The target is a SnoaL-like domain-containing protein from Actinomycetes.

Target sequence: MSPTQTPERVELGKFFEVSARQFKAGDIAPEMFSTAIDAEWHRMLGSAEYVDFSSRHAGQVFGHETDYGTGKISWIRTYEEMFGRLPDIWFTDADGAVDRQSADRYRETGEVWAEWSCSPLPGDPESAPEQRRVATP

Starting minibinder sequence: QSARARRRFYERNQFLRIRQEYGGLSDEEIEELIDEVERETEDLSHEELQEWFRELARRVRERRAQ

Here is the predicted structure of the unmutated complex.
Amino acid sequence: MSPTQTPERVELGKFFEVSARQFKAGDIAPEMFSTAIDAEWHRMLGSAEYVDFSSRHAGQVFGHETDYGTGKISWIRTYEEMFGRLPDIWFTDADGAVDRQSADRYRETGEVWAEWSCSPLPGDPESAPEQRRVATP
Amino acid sequence: QSARARRRFYERNQFLRIRQEYGGLSDEEIEELIDEVERETEDLSHEELQEWFRELARRVRERRAQ
């Protein structure tokens, strides 16, 4: 049985599901802009649970790539189509304080503008779309 | 190898982000740009490559701003 689900772990799971959809479509690797959720990702990378967690949510085991940038977050529409609005935890710093300006900006504009430091790496980054070519659509 | 594949994946993502923000660039053009960038930046570390793309994005933004 899973331990108590924290908001960070719940959202990391959704992030993996969004990432899998983005990769299947050949779209941008989603930018992890939440320090709180990224901290949970780092904790899980070192745990015995990670392979099962990643496989369950994404159908593959994601790597964790250093990918620094700033700008418009590319996957918000995909997330909203799947799950609805991003909860405030996405705008929470490592100390648990919510960045209300960022959260309010998102609610007002529908867009997230942020700094990010990492993104998921698919299990076989060279051939993700090419491996799917064995199957005819 | 896998290191090269990881690097090309990173590079592709950067051009996809540029396309998303500024338009243009077919999938074929992005692949050609990746080949060119790989040759031009062959000696760069991953950190240096990140800075190279940050500077590229800044230049593209400047050319489109009034």
């Amino acid at each position: 049985m899973s331990p108590t689900q924290t908001p960070e772990r719940v959202e990391l799971g959704k992030f993996f599901e969004v990432s899998a959809r983005q990769f299947k479509a050949g779209d941008i690797a989603p930018e992890m802009f939440s320090t709180a959720i990224d901290a949970e990702w780092h904790r899980m990378l070192g745990s015995a649970e990670y392979v099962d967690f990643s496989s369950r949510h994404a159908g593959q085991v994601f790597g964790h790539e250093t990918d620094y940038g700033t700008g418009k977050i590319s996957w918000i529409r995909t997330y909203e189509e799947m799950f609805g609005r991003l909860p405030d935890i996405w705008f929470t710093d490592a100390d648990g304080a919510v960045d209300r300006q960022s959260a309010d900006r998102y609610r007002e504009t529908g867009e997230v503008w942020a700094e990010w430091s990492c993104s998921p790496l698919p299990g076989d980054p060279e051939s993700a779309p090419e491996q799917r070519r064995v199957a005819t659509p | 190898q896998s290191a090269r594949a990881r690097r090309r994946f990173y590079e592709r993502n950067q051009f996809l982000r540029i396309r998303q923000e500024y338009g243009g660039l077919s999938d074929e053009e992005i692949e050609e740009l990746i080949d060119e960038v790989e040759r031009e930046t062959e000696d760069l570390s991953h950190e240096e490559l990140q800075e190279w793309f940050r500077e590229l994005a800044r230049r593209v933004r400047e050319r489109r701003a009034q």

All structures and effects of sequence changes described here were predicted by computer, and none was measured.

## Variant 1: A5I

The first swap enlarged A5, which lay in the binder's first helix against target E126. The variant scored below the starting design. Isoleucine reached target P125 as well as E126, so touching more of the target was not enough, and the contacts offered no clear reason for the decline.

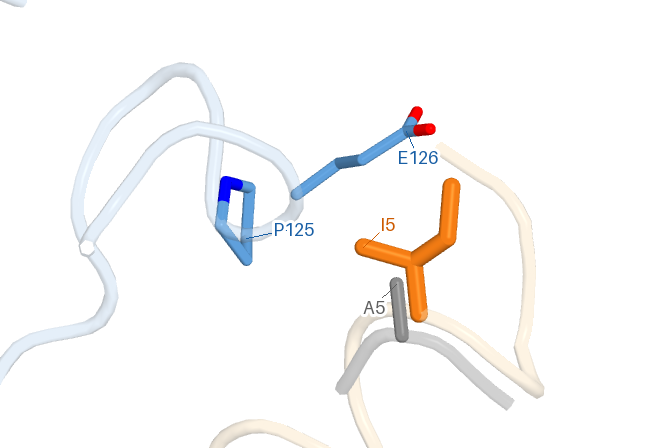
A5I beside target P125 and E126, with the old side chain in gray, the new one in orange and target residues in blue. Dashes in these pictures mark polar contacts in a single prediction; the discussion ignores those that don't recur across predictions.

## Variant 2: F9D/R54F

Binder F9, in helix 1, nestled among target F23, A29, L121, P122 and P125, while R54, in helix 3, rested against target Y68. Swapping both was predicted to weaken binding greatly, and the binder could no longer be placed reliably. Burying a charged aspartate among nonpolar residues was a likely cause, although the swaps were not tested separately.

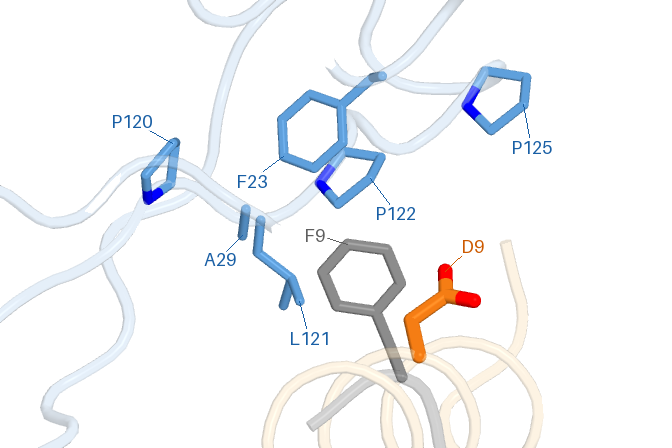
F9D with target F23, A29, P120, L121, P122 and P125.

## Variant 3: Q20D

Further along helix 1, Q20 touched target I28 and S74. Replacing it with aspartate was predicted to be deleterious. The shorter side chain kept no consistent contact, perhaps for lack of reach, and a new hydrogen bond from binder R61 to the backbone of target T70 did not compensate.

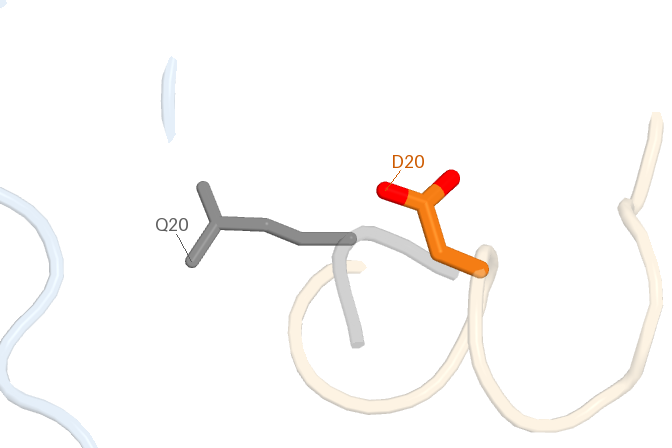
Q20D, with the old binder overlaid on the new pose and no target residue near enough to draw.

## Variant 4: H46Y

In helix 3, H46 leaned on target E65 and hydrogen-bonded to the backbone of target T66. With tyrosine here, the design was predicted to bind more tightly than the start, and it became the best design so far.

Y46 still lay against E65 and now also hydrogen-bonded to it. A tyrosine hydroxyl is a good donor to a carboxylate, which may explain the gain. Nearby, binder Q50 moved its hydrogen bond from the backbone of target Y68 to that of T66.

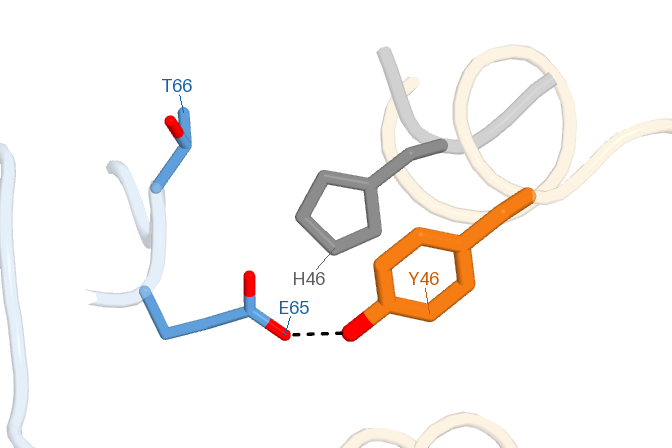
H46Y with target E65 and T66.

## Variant 5: Q14H

With Y46 carried forward, the next swap replaced Q14, a helix 1 residue that hydrogen-bonded to target D67. The result scored far below the best design so far. Histidine only grazed D67, suggesting that its rigid ring fitted this spot less well than a flexible amide.

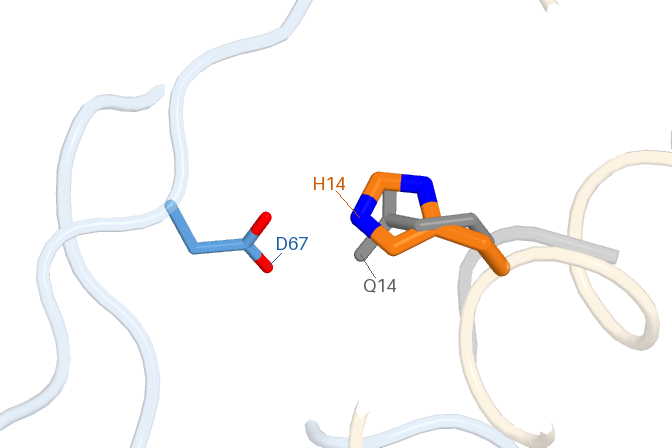
Q14H with target D67.

## Variant 6: E32R

This swap reversed the charge of binder E32, in helix 2, which had no lasting contact with the target. It was predicted to be neutral and was not kept. Arginine also stayed clear of the target, which probably explains why the charge mattered so little.

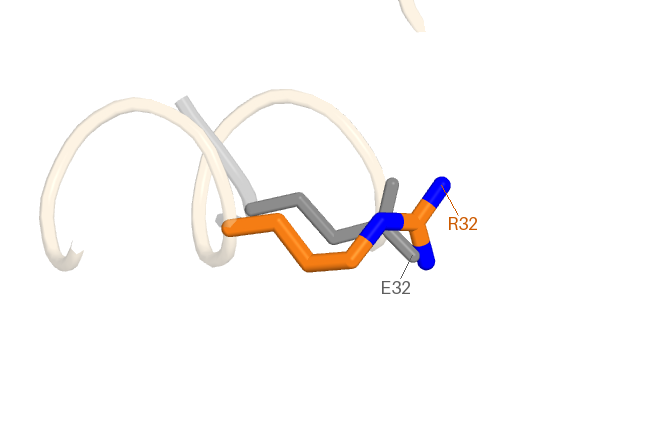
E32R, with no target residue close enough to show.

## Variant 7: Y46L

Leucine replaced the helix 3 tyrosine that lay against target E65 and hydrogen-bonded to it. Predicted binding was much weaker. L46 made only marginal contact with E65, and binder Q20 lost both its contact with target S74 and a hydrogen bond to the backbone of target K72. Taken with the histidine and tyrosine results, this suggested that position 46 favored a ring able to hydrogen-bond over simple nonpolar bulk.

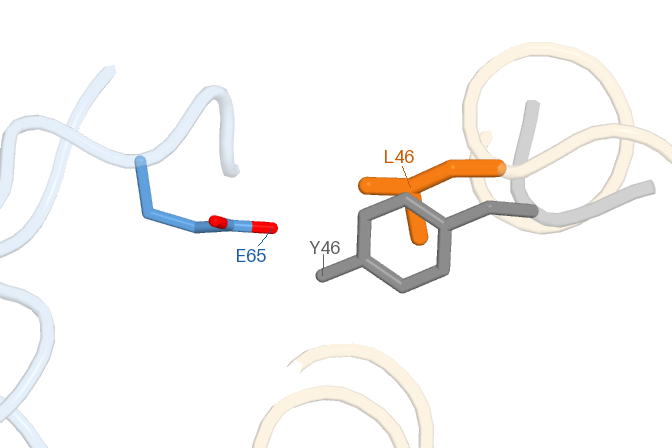
Y46L with target E65.

## Variant 8: Q14H/V60A

The swap at Q14, the partner of target D67, was now paired with one at V60, a helix 3 residue outside the interface. The pair scored far below the best design so far. H14 again only brushed D67, A60 remained off the target, and the binder shifted, with its Y10 gaining a hydrogen bond to D67. Q14H alone had already caused a large drop, so the effect of V60A was unclear.

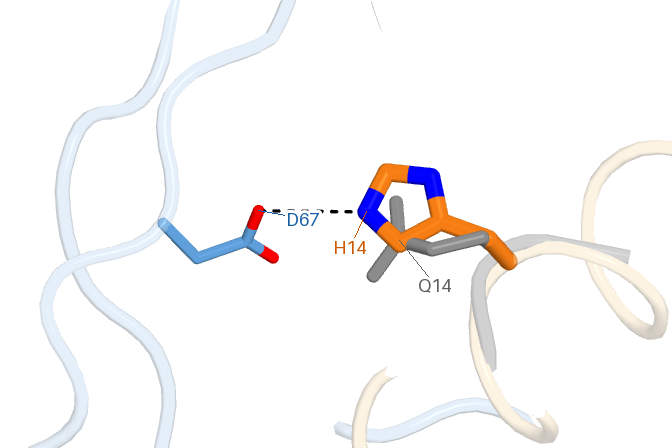
The Q14H swap of this pair, with target D67.

## Variant 9: R8K

R8, in helix 1, made only glancing contact with target V134. The lysine variant scored about level with the best design so far and was not adopted. K8 brushed target E130 instead, as might be expected of a peripheral position where either long, positive side chain would serve.

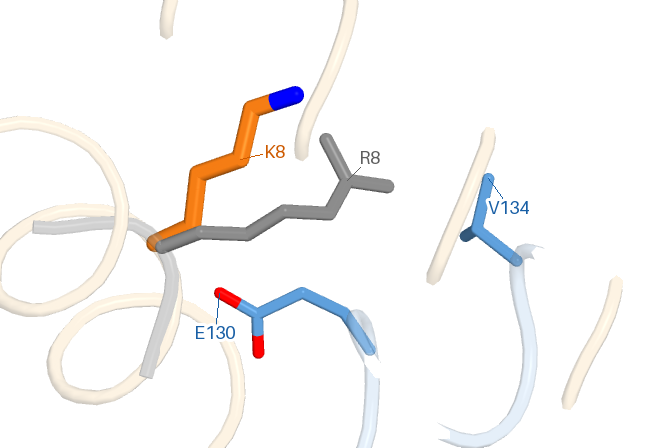
R8K with target E130 and V134.

## Variant 10: R6P/R17K

Two helix 1 arginines changed together. R6 formed a salt bridge with target E65 and touched L121. R17 lay against target I28, E31 and W116, formed salt bridges with E31 and D67, and hydrogen-bonded to the A29 backbone.

The combination was predicted to be strongly deleterious, and no dependable binding arrangement emerged. Proline lacks a charge and can disrupt a helix, while lysine cannot reproduce arginine's broad array of hydrogen-bond donors. Either swap, or both, could have been responsible.

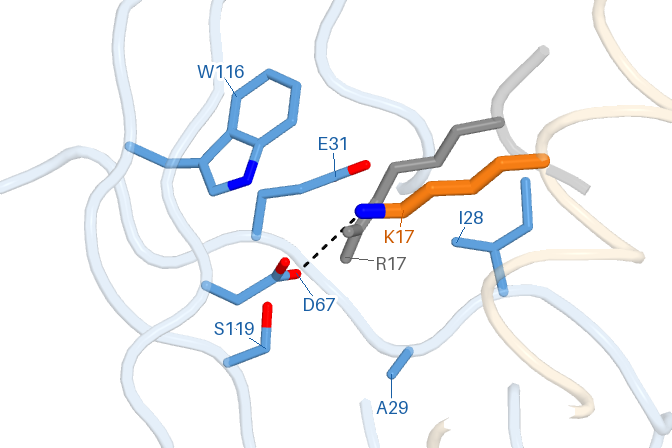
R17K with target I28, A29, E31, D67, W116 and S119.

## Variant 11: R6A/F9M

Here alanine replaced R6, the salt-bridge partner of target E65, and methionine replaced F9 in the nonpolar patch around target F23 and L121. This variant was predicted to bind far more weakly, and its position on the target was uncertain. Losing a charge pair and an aromatic ring together plausibly loosened this end of helix 1, but their shares could not be separated.

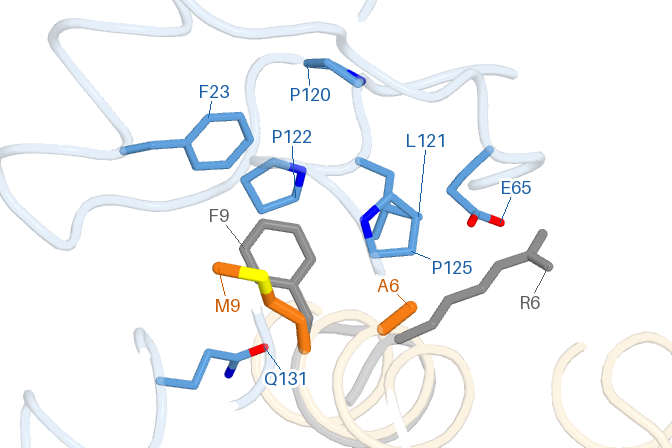
R6A/F9M with nearby target residues, including F23, E65, L121, P122 and P125.

## Variant 12: I30F

Binder I30, in helix 2, had no regular partner on the target. With phenylalanine there, the design scored far below the best design so far. F30 did not engage the target either, yet binder Q20 lost its contacts with target K72 and S74. The larger ring may have disturbed the packing of the binder's own helices, though the interface contacts could not establish this.

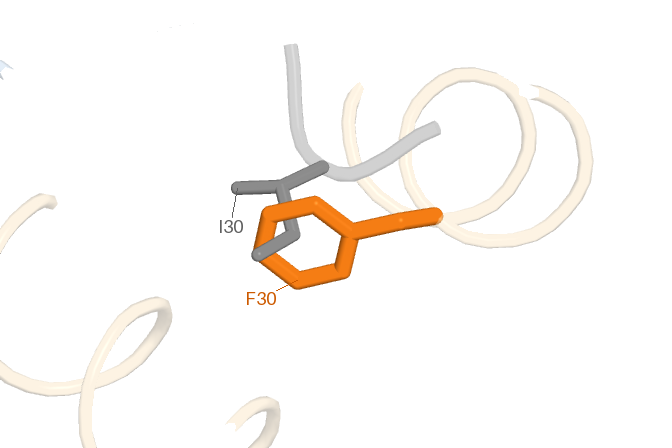
I30F, with the old binder superimposed on the new pose and no target residue within drawing range.

## Variant 13: E28N

Also in helix 2, binder E28 just reached target R132. Swapping it for asparagine left predicted binding essentially unchanged, and glutamate was retained. N28 had no persistent target contact, so the faint encounter between opposite charges had probably contributed little.

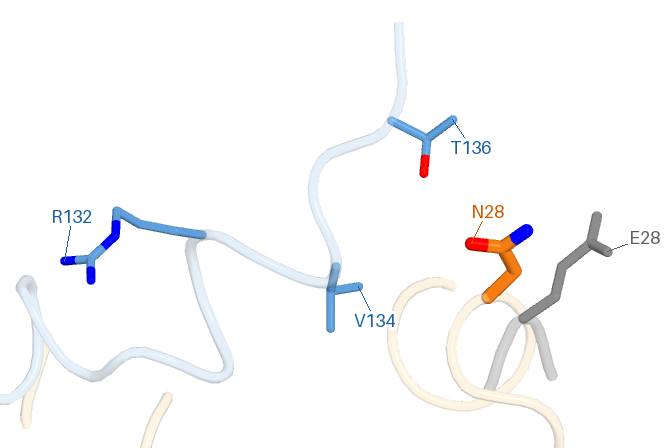
E28N with target R132, V134 and T136.

## Variant 14: E40A/Q50K

E40 sat in helix 2, off the interface, and Q50, in helix 3, hydrogen-bonded to the backbone of target T66. Together the swaps were predicted to be beneficial, and both joined H46Y in the best design so far.

K50 kept the bond to T66 and added a salt bridge with target E65, while A40 stayed off the target. The new charge pair was the most visible explanation, but removing a negative charge might also have helped against this acidic site, and neither swap was tested alone. Binder Q14 lost its hydrogen bond to target D67, so losing that bond probably did not fully explain the earlier Q14H result.

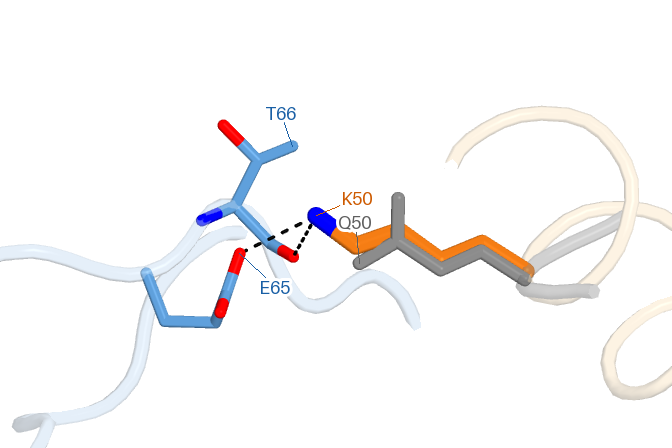
Q50K with target E65 and T66.

## Variant 15: R6N/E21D

In helix 1, R6 paired with target E65 and touched L121, whereas E21 only skimmed target W113. The double swap scored below the best design so far.

N6 still touched L121 but made no salt bridge, and D21 grazed target K72. Binder Q14 regained its bond to target D67, but binder A5 and R61 lost their respective contacts with target E126 and T70. The missing salt bridge was a plausible cause, though it was not isolated.

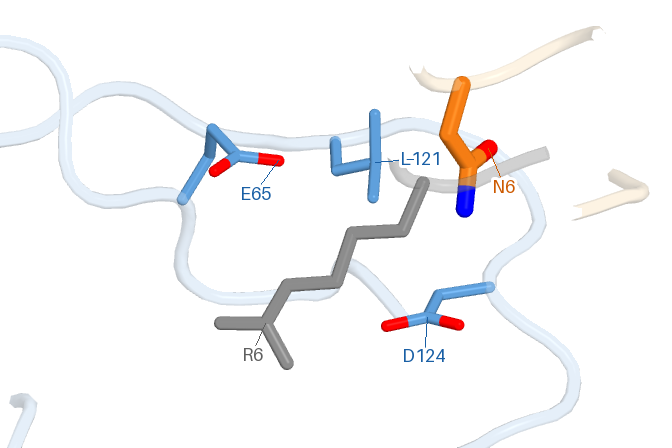
R6N with target E65, L121 and D124.

## Variant 16: Q1M

Q1, in the loop at the binder's N terminus, made no sustained target contact. Methionine was predicted to be neutral and was not carried forward. M1 settled against target P122 while binder A5 lost contact with target E126, so the two changes may have offset each other.

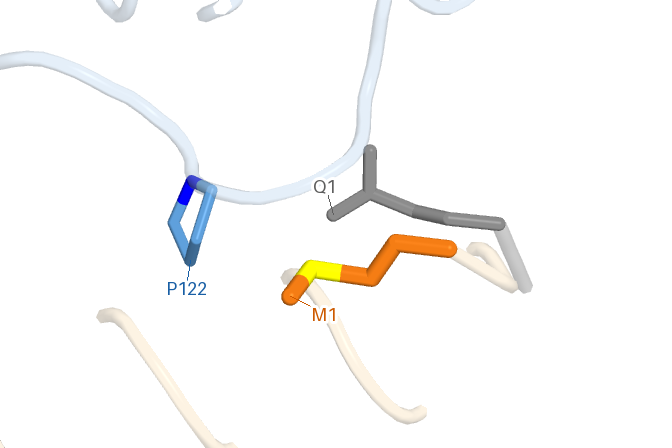
Q1M with target P122, the old binder overlaid on the new pose.

## Variant 17: E31K

The binder's own E31, in helix 2, lightly touched target E130. Reversing its charge made no appreciable difference to predicted binding, and the swap was set aside. Although lysine could in principle pair with E130, it formed no stable contact, suggesting that this position was too peripheral to matter.

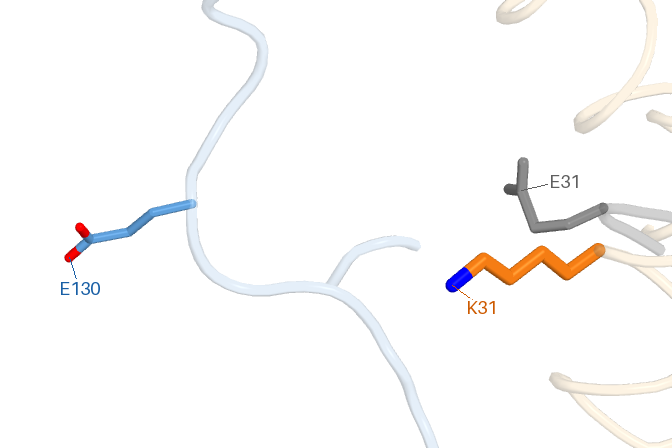
Binder E31K with target E130.

## Variant 18: K50T

Threonine replaced the helix 3 lysine that linked target E65 and the T66 backbone. The variant was predicted to bind much more weakly, with no trustworthy placement on the target. A short, uncharged side chain probably could not reach across as glutamine and lysine had, and threonine's branching also suits helices poorly.

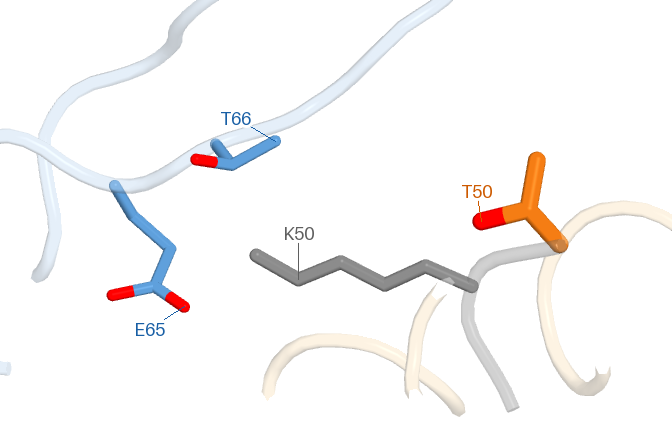
K50T with target E65 and T66.

## Variant 19: K50R/R54H

Both swaps lay in helix 3, where K50 engaged target E65 and T66, and R54 rested on target Y68. The pair scored below the best design so far.

R50 kept the E65 salt bridge and touched T66 and Y68, but lacked the hydrogen bond to the T66 backbone. H54 still met Y68, and binder Q14 recovered its bond to target D67. The lost backbone bond may have mattered, as may the loss of arginine's charge at position 54.

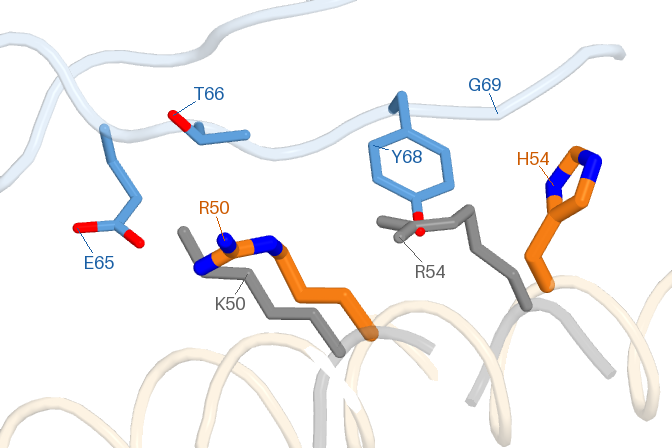
K50R/R54H with target E65, T66, Y68 and G69.

## The final design and what the target wants

The best design overall carried E40A/H46Y/Q50K and was predicted to bind far more tightly than the start, with a confidently modelled interface.

Final sequence: QSARARRRFYERNQFLRIRQEYGGLSDEEIEELIDEVERATEDLSYEELKEWFRELARRVRERRAQ

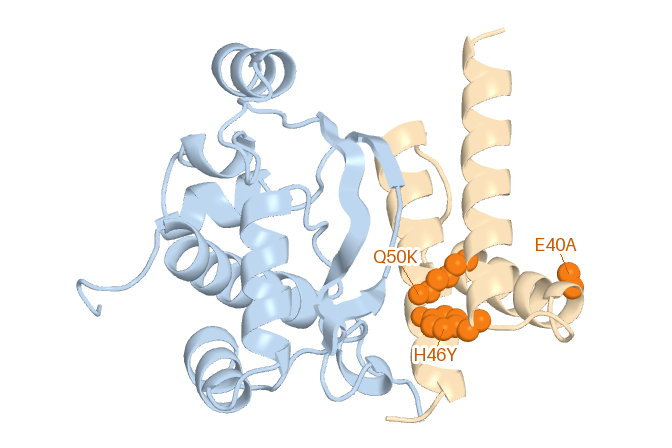
The final complex, with the target in pale blue, the binder in pale orange and the side chains changed by E40A/H46Y/Q50K as orange spheres.

The predictions favor a binder that meets the target's nonpolar patch and acidic residues with helices 1 and 3. On helix 1, they favor aromatic F9 against target F23, A29, L121 and P122, with R6 reaching target E65 and R17 reaching target E31 and D67. These positions were changed only in double swaps, so their individual importance remains an inference. Glutamine is preferred to histidine at position 14 and to aspartate at 20, and small alanine to isoleucine at 5.

On helix 3, both improving variants added a polar interaction with target E65. The favored arrangement has a hydrogen-bonding tyrosine at 46 and a lysine at 50 that also reaches the target's T66 backbone, with R54 retained against target Y68.

The predictions argue against leucine at 46, threonine at 50 and stripping the interface of its positive charges or aromatic anchor. Swaps at peripheral binder positions 1, 8, 28, 31 and 32 made little difference, but lying outside the interface does not make a position safe to change: phenylalanine in place of I30 was strongly disfavored.